The target is a MerR family transcriptional regulator from Spirochaetota, possibly a single domain of it.

Target sequence: MKGYSTGEVETMLDLPASTLRFWEKEVPFLAPRKDVFGRRVYTPLDLCVLSRLKYLALSRKLGLKAACRTMETELMLGDHSMKADIIALRTSLYALVSDLRALRESR

Starting nanobody, numbered sequentially along the chain: QVQLQESGGGLVQPGGSLRLSCAASGDIFSILIMGWYRQSPGKQRELVATIFFDGIRTHVYSVKGRFTISRENAKNAWYLQMNSLKPEDTGVYYCHATTVSGSESWGQGTQVTVSS

This is the structural model for those sequences.
């Protein structure tokens, strides 16, 4: 099972560790596991959550609280397997919309 | 399982361009994160760029403005466009995927050599 360290997440998302720890405290659906040494281990799903949260909070400038509400609506908080299924469905929908737009543009 | 195969590496002069391709097969709809990594001789494998399932992309500072990760969903393919290549970019480039289940797959790598 692939797990990401805090340093890897900082590099992949261009986010400081202080921001990651702050978001963990303020965002109820963000709860990375800890290994036997107490170090955080982020799953691929955790990274997708963080990536989306960064986009909504910082790029779309919603702020953290509004970004969390938006994500709760998108993700139907609860079962992690349901979250993964919802994310996969959204990926397929974005891909389909992108392909259809590309086909229209190539006319 | 996801299988990955890179192509498009080669020898190029400084300032030149290459486009790497990563073809995916198998359980491709389970992929959440695709990345390009590189490894220079005697160094650790390092991240270059990432693209997430929803299309959000990130690039490490050393390649920002020069490299672009992209996805072509109709072909189940990912790309790394490399412009303004420098000798420091020389290395083996790997495509990497992680899935909803947390499994990961690596390609075999493609050599990029930037030399006059």
């Amino acid at each position: 099972m692939k797990g990401y360290s805090t340093g890897e997440v900082e590099t992949m998302l261009d986010l400081p560790a202080s921001t990651l720890r702050f978001w963990e405290k303020e965002v109820p659906f963000l709860a990375p596991r800890k290994d036997v040494f107490g170090r955080r281990v982020y799953t691929p799903l955790d990274l997708c959550v963080l990536s989306r949260l960064k986009y909504l909070a910082l790029s779309r400038k919603l702020g953290l609280k509004a970004a969390c509400r938006t994500m709760e609506t998108e993700l139907m908080l609860g079962d992690h397997s349901m979250k993964a299924d919802i994310i996969a469905l959204r990926t397929s929908l974005y891909a389909l919309v992108s392909d259809l737009r590309a086909l229209r543009e190539s006319r | 399982q996801v299988q990955l195969q890179e192509s498009g590496g080669g020898l190029v002069q400084p300032g030149g361009s290459l486009r790497l391709s990563c073809a995916a097969s198998g359980d491709i709809f389970s992929i959440l994160i695709m990345g390009w990594y590189r490894q220079s001789p005697g160094k650790q494998r390092e991240l270059v760029a990432t693209i997430f399932f929803d299309g959000i992309r990130t690039h490490v500072y050393s390649v920002k403005g020069r490299f672009t990760i992209s996805r072509e969903n109709a072909k189940n393919a990912w790309y790394l466009q490399m412009n303004s290549l420098k000798p420091e970019d020389t290395g083996v480039y790997y495509c990497h995927a992680t899935t909803v289940s947390g499994s990961e797959s690596w390609g075999q790598g493609t050599q990029v050599t930037v030399s006059s």

All the structures and binding effects described here are computed, and none has been measured.

The first variant changes the nanobody's Ile33 to Leu in CDR1 and Thr50 to Pro in CDR2. Computed binding goes down sharply from the starting design. Ile33 rests against the target's Pro44 and Leu47, and Thr50 against its Met12, but the variant cannot be placed on the target with confidence. Proline lacks a backbone NH and may disturb the strand leading into CDR2, though either mutation could be responsible.

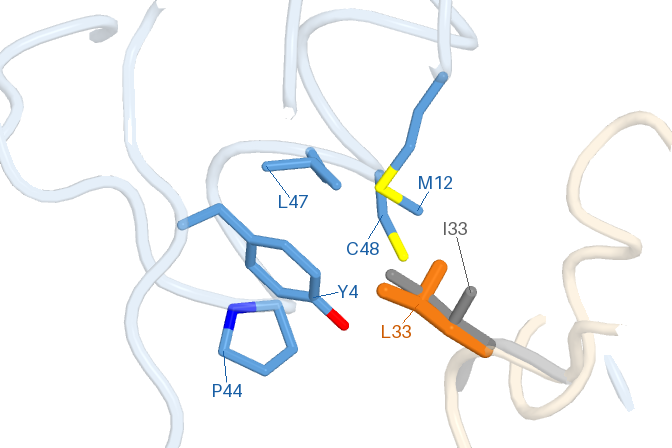
Ile33 to Leu, overlaid on the earlier pose near target Met12, Pro44 and Leu47, with the old side chain gray, the new one orange and target residues blue. In every panel, a dashed line is a polar contact in that particular model; the text counts only contacts that most of the models share.

Changing Thr98 to Asp in CDR3 is computed to be favorable. The threonine lies against the target's Lys2 and Pro44 and hydrogen bonds to its Tyr4. Aspartate keeps the hydrogen bond and the Pro44 contact, and trades packing on Lys2 for packing on Tyr4. A carboxylate is a good acceptor for a tyrosine hydroxyl, and the nearby lysine may favor its charge, although no salt bridge appears. This becomes the best design so far.

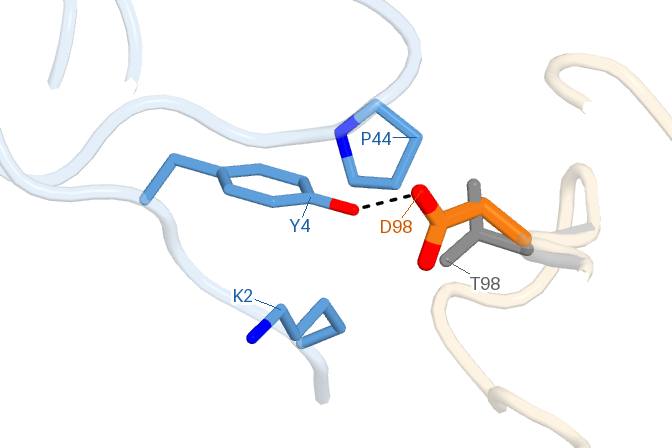
Thr98 to Asp, with the old binder overlaid on the new pose, beside target Lys2, Tyr4 and Pro44.

With Asp98 in place, CDR2's Phe52 is changed to Ala, and predicted binding is greatly reduced. The phenyl ring sits among the target's Leu13, Leu47, Cys48 and Ser51, a largely nonpolar patch formed by helices. A methyl group would leave most of that space empty, which probably explains why no reliable pose emerges.

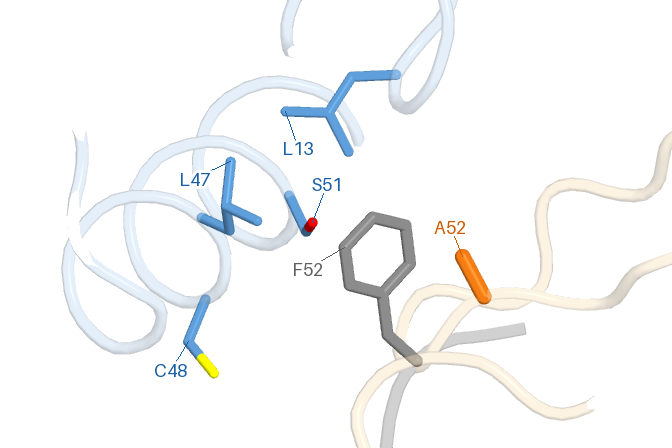
Phe52 to Ala, with target Leu13, Leu47, Cys48 and Ser51.

When Phe52 goes to Tyr, computed binding goes down. The ring keeps the same neighbors and adds a hydrogen bond to the backbone of target Met12, but the pose shifts, bringing the nanobody's Thr58 against target Leu13. The site seems to fit phenylalanine closely, so that accommodating a hydroxyl costs more than the new bond repays.

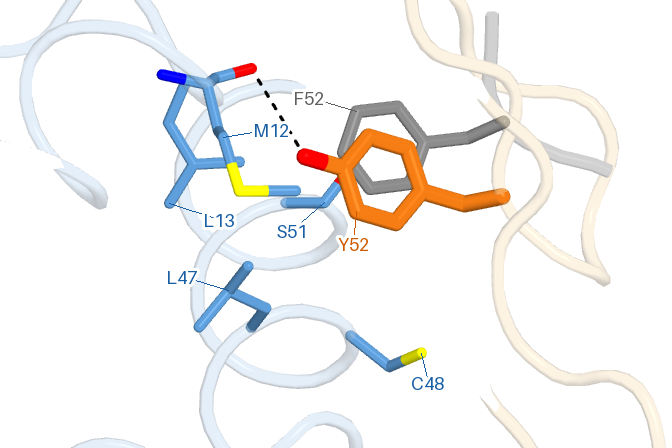
Phe52 to Tyr, with target Met12, Leu13, Leu47, Cys48 and Ser51.

Combining Ile56 to Met in CDR2 with Glu104 to Lys in CDR3 is computed to be unfavorable. Methionine packs on the target's Ser51 where isoleucine packed on its Tyr55. Glu104 lay against target Lys2, whereas the new lysine, a like charge, only grazes Lys2 and Tyr4. The nanobody moves, gaining contacts from Ile33 to target Met12 and from Thr58 to target Leu13. However, Phe52 leaves target Cys48 and Gly102 loses its backbone hydrogen bond to Lys2. Charge repulsion is a plausible cause, but the methionine may contribute too.

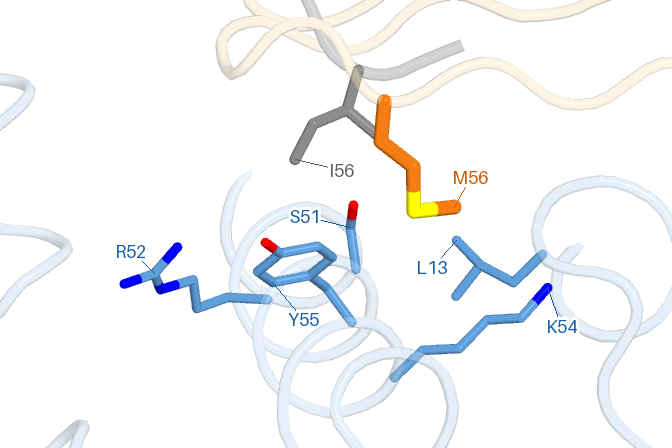
Ile56 to Met, with target Ser51, Lys54 and Tyr55.

The next variant pairs Phe52 to Glu with Glu104 to Gln. Predicted binding is much reduced, and no convincing complex is found. Glutamate would bring a charge into the nonpolar site around target Leu13 and Leu47, while glutamine removes the negative charge beside target Lys2. Given the alanine result, I suspect mainly the loss of the ring, though this pair cannot prove it.

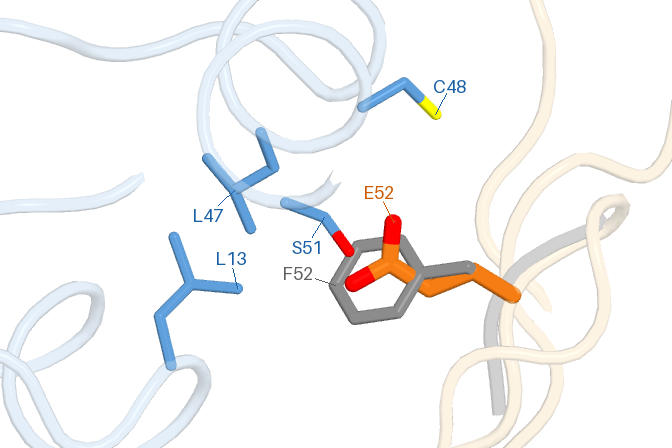
Phe52 to Glu, overlaid on the earlier pose, with target Leu13, Leu47, Cys48 and Ser51.

With Asp27 changed to Tyr in CDR1, predicted binding is reduced. Neither side chain makes a lasting contact with the target, yet the pose shifts. The contacts do not explain this result.

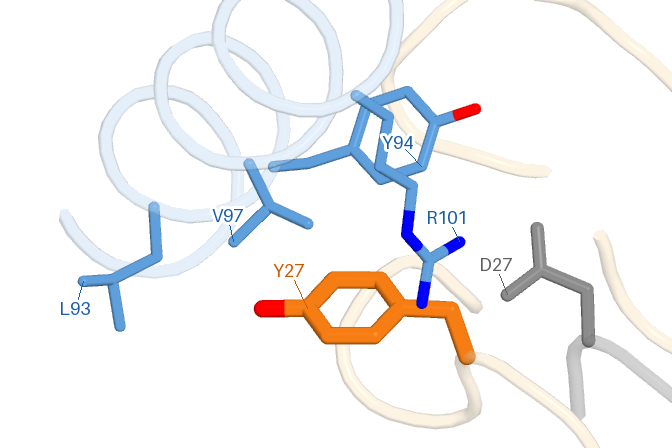
Asp27 to Tyr, with target Leu93, Tyr94, Val97 and Arg101.

Asp54 to Gly, in CDR2, is computed to be unfavorable. The aspartate leans on the target's Ile87, and glycine makes no steady contact. The nanobody settles differently, with Ile56 reaching target Ser51 and Thr58 reaching target Leu13. Losing the side chain, or loosening the loop that carries Phe52, may outweigh those additions.

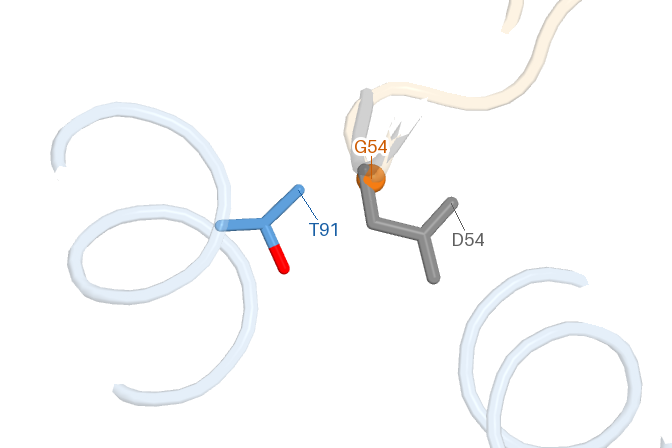
Asp54 to Gly, with the old binder overlaid on the new pose, near target Thr91.

Ile31 to Leu in CDR1 and Gly102 to Asn in CDR3 are made together, and predicted binding is improved. Position 31 has no persistent target contact in either form. Asn102 preserves glycine's backbone-to-backbone hydrogen bond with target Lys2 and adds packing against target Met1, Thr43 and Pro44. The nanobody's Glu104 also now forms a salt bridge with Lys2. The visible gains are in CDR3, which points to the asparagine, but it is not tested alone. Both mutations join Asp98 in the best design so far.

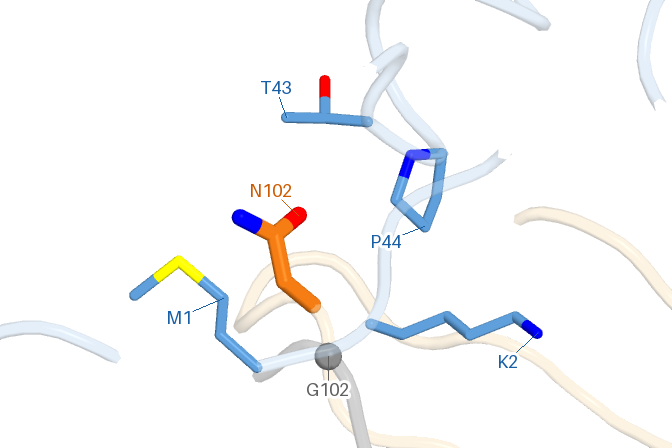
Gly102 to Asn, with target Met1, Lys2, Thr43 and Pro44.

On that background, changing Asp98 to Asn makes computed binding go down steeply. The amide still hydrogen bonds to target Tyr4 and touches Pro44, but it packs on Lys2 in place of Tyr4, much as the original threonine did. The nanobody's Thr50 gains a contact with target Met12. Since aspartate and asparagine are nearly the same shape, the drop suggests that the negative charge matters, perhaps by strengthening the bond to Tyr4.

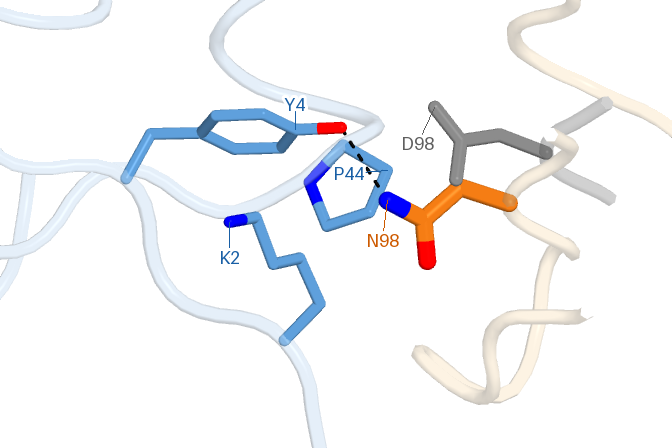
Asp98 to Asn, with target Lys2, Tyr4 and Pro44.

A variant carrying Asp54 to Ala and Asp98 to Leu is computed to be highly unfavorable. It has no dependable pose. In the best design so far, Asp54 only brushes the target's Arg52, whereas Asp98 hydrogen bonds to its Tyr4. Leucine offers neither that bond nor the charge, so it is the likelier cause, although removing the side chain at 54 was also costly earlier.

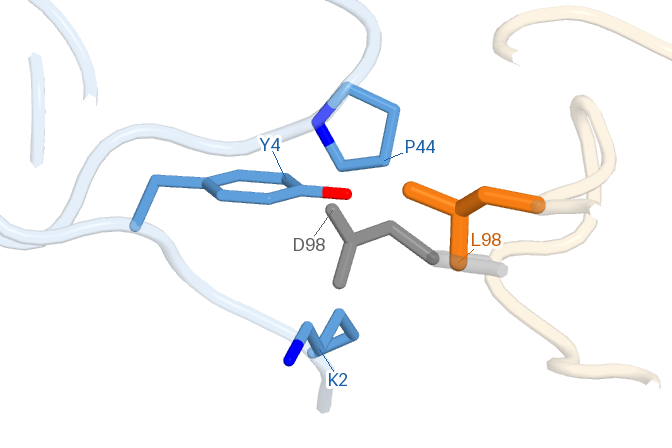
Asp98 to Leu, with target Lys2, Tyr4 and Pro44.

Met34 to Thr, in CDR1, sends computed binding far down. Neither residue holds a contact with the target, but the pose changes and the nanobody's Thr58 comes to pack on target Met12. This position usually points into a nanobody's core, so a smaller, more polar side chain may weaken the support for neighboring Leu32 and Ile33, which do meet the target.

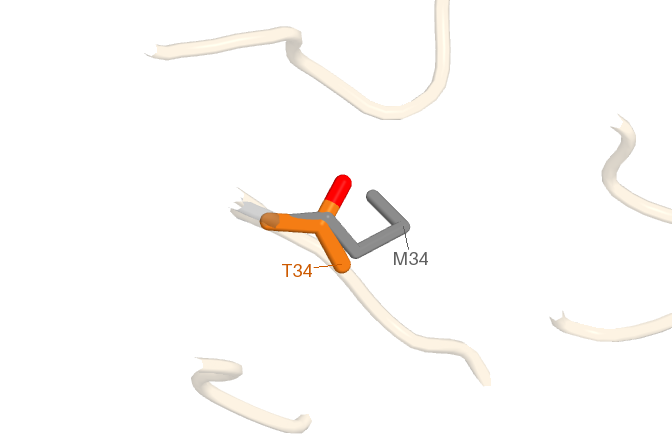
Met34 to Thr, with the old binder overlaid on the new pose and no target residue close enough to be drawn.

Next come Thr58 to Val in CDR2 and Asn102 to Arg in CDR3, and predicted binding is severely reduced. Valine packs on the target's Met12 and Leu13 but has no hydroxyl to maintain threonine's hydrogen bond to the Met12 backbone. Arginine keeps the same contacts as Asn102, while adding positive charge near target Lys2. The pose shifts, and either the lost bond or the added charge could be to blame.

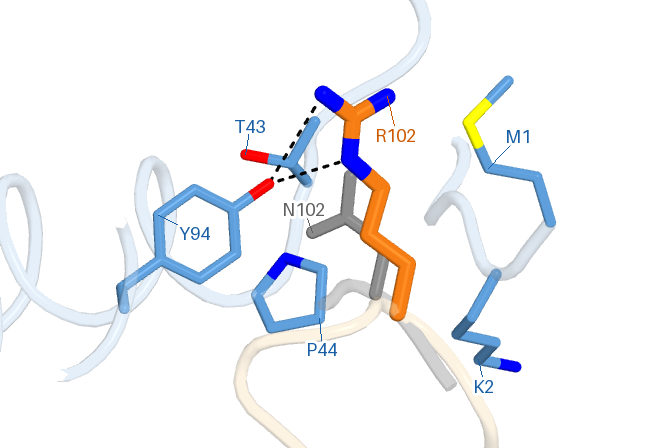
Asn102 to Arg, with target Met1, Lys2, Thr43 and Pro44.

With Thr58 to Tyr and, in CDR3, Ser103 to Thr, computed binding goes up. Tyrosine gives up the bond to the target's Met12 backbone, but it packs against Met12, Leu13 and Ser51 and hydrogen bonds to Ser51. The pose adjusts, and the nanobody's Thr50 comes against Met12. Position 103 makes no steady contact before or after. The likely source of the gain is therefore the tyrosine, which can cover nonpolar surface and still reach a polar partner. Both mutations are carried into the best design so far.

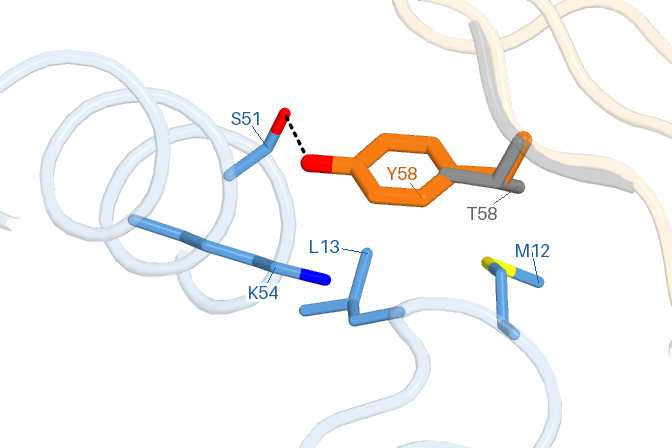
Thr58 to Tyr, with the old binder overlaid on the new pose, beside target Met12, Leu13, Ser51 and Lys54.

Changing Asp98 to Trp along with its CDR3 neighbor Thr99 to Phe is computed to be unfavorable. Tryptophan packs on target Lys2, Tyr4 and Pro44 and still hydrogen bonds to Tyr4. Phenylalanine loses the faint touch that Thr99 had with Pro44, and as the pose shifts, the nanobody's Asn102 also comes off Pro44. The added bulk may crowd the loop, and position 98 is again without its charge.

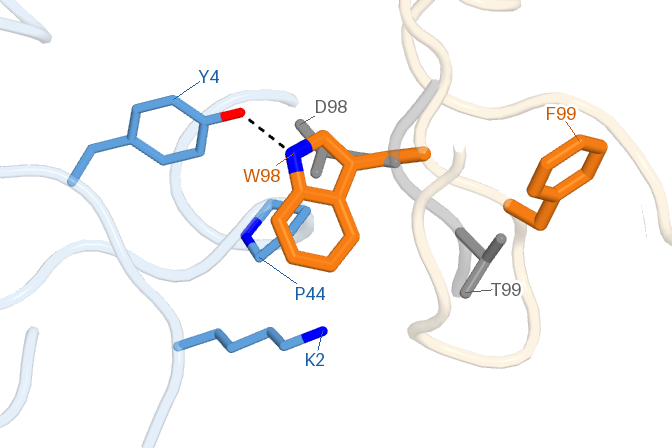
Asp98 to Trp and Thr99 to Phe, with target Lys2, Tyr4 and Pro44.

For Leu32 to Phe in CDR1 with Phe52 to Thr in CDR2, predicted binding is drastically reduced. Leu32 fits against the target's Pro44, Leu45, Cys48 and Ile86, and Phe52 by now touches Met12 as well as its earlier partners. The variant's placement is too uncertain to read new contacts from. Threonine probably underfills the site at 52, as alanine seemed to, and the effect of a larger residue at 32 cannot be separated out.

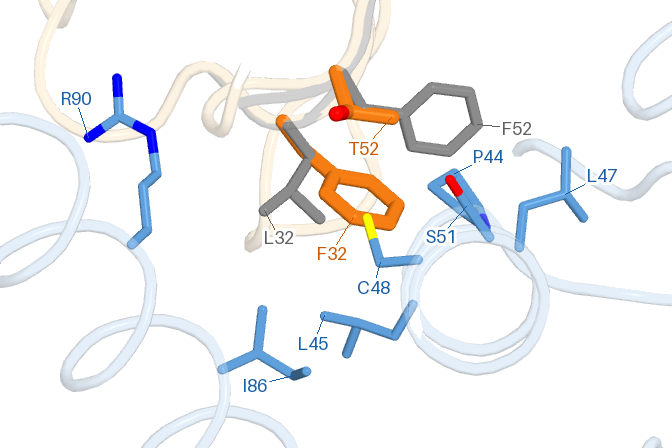
Leu32 to Phe and Phe52 to Thr, overlaid on the earlier pose, with target Pro44, Leu45, Leu47, Cys48, Ser51 and Ile86.

Returning Leu31 to Ile while changing Tyr58 to Asn makes computed binding go down. Position 31 again stays clear of the target. Asparagine only skims target Met12, Leu13 and Lys54, so the ring's packing and the hydrogen bond to Ser51 are gone, and the nanobody's Thr50 loses Met12. This supports the inference that position 58 benefits from size and reach as well as a polar group.

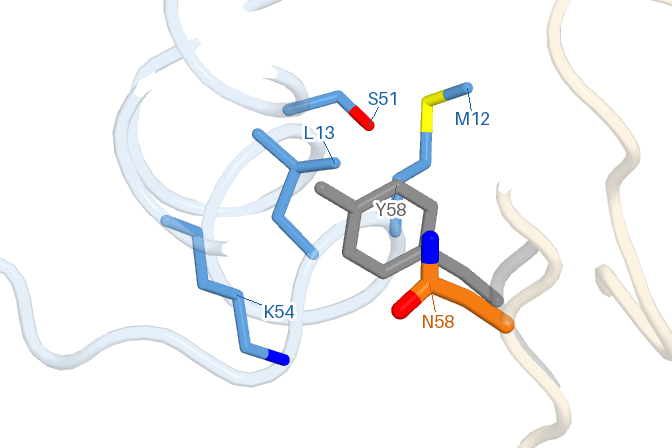
Tyr58 to Asn, with target Met12, Leu13, Ser51 and Lys54.

The best design overall carries Ile31 to Leu, Thr58 to Tyr, Thr98 to Asp, Gly102 to Asn and Ser103 to Thr. Its predicted binding is greatly improved over the start, and its interface is modelled with confidence.

Final sequence: QVQLQESGGGLVQPGGSLRLSCAASGDIFSLLIMGWYRQSPGKQRELVATIFFDGIRYHVYSVKGRFTISRENAKNAWYLQMNSLKPEDTGVYYCHADTVSNTESWGQGTQVTVSS

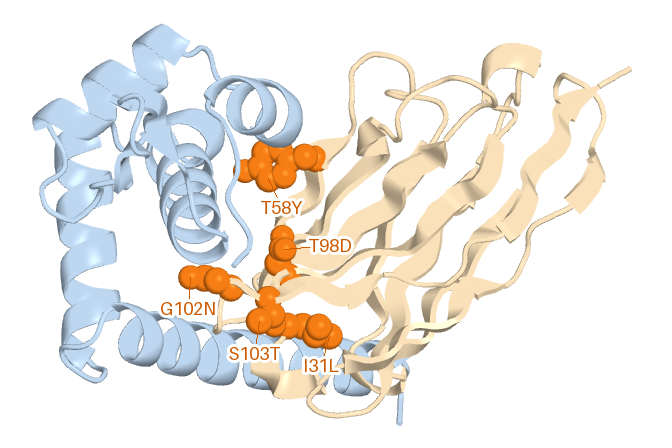
The final complex, with the target pale blue, the binder pale orange and side chains that differ from the start as orange spheres.

The predictions favor a binder that covers the target's nonpolar helical patch and sets polar groups around it. At the center, the nanobody's Phe52 meets target Met12, Leu13, Leu47, Cys48 and Ser51, and every variant that replaces it fares worse, even with tyrosine. Beside it, they favor Tyr58, whose ring covers Met12 and Leu13 and whose hydroxyl can reach Ser51. The nanobody's Leu32, Ile33, Leu47, Thr50, Phe53 and Ile56 extend the packing, and its Lys64 pairs with target Asp14, though none of these is tested alone.

Around the target's Lys2, Tyr4 and Pro44, the predictions favor a compact, acidic CDR3. Asp98 hydrogen bonds to Tyr4, Asn102 packs on Pro44 while its backbone bonds to Lys2, and Glu104 forms a salt bridge with that lysine. They argue against a neutral replacement for Asp98 and, less firmly, against positive charge at 102 or 104. They also favor leaving Asp27, Met34 and Asp54 alone, although these make little or no direct contact with the target.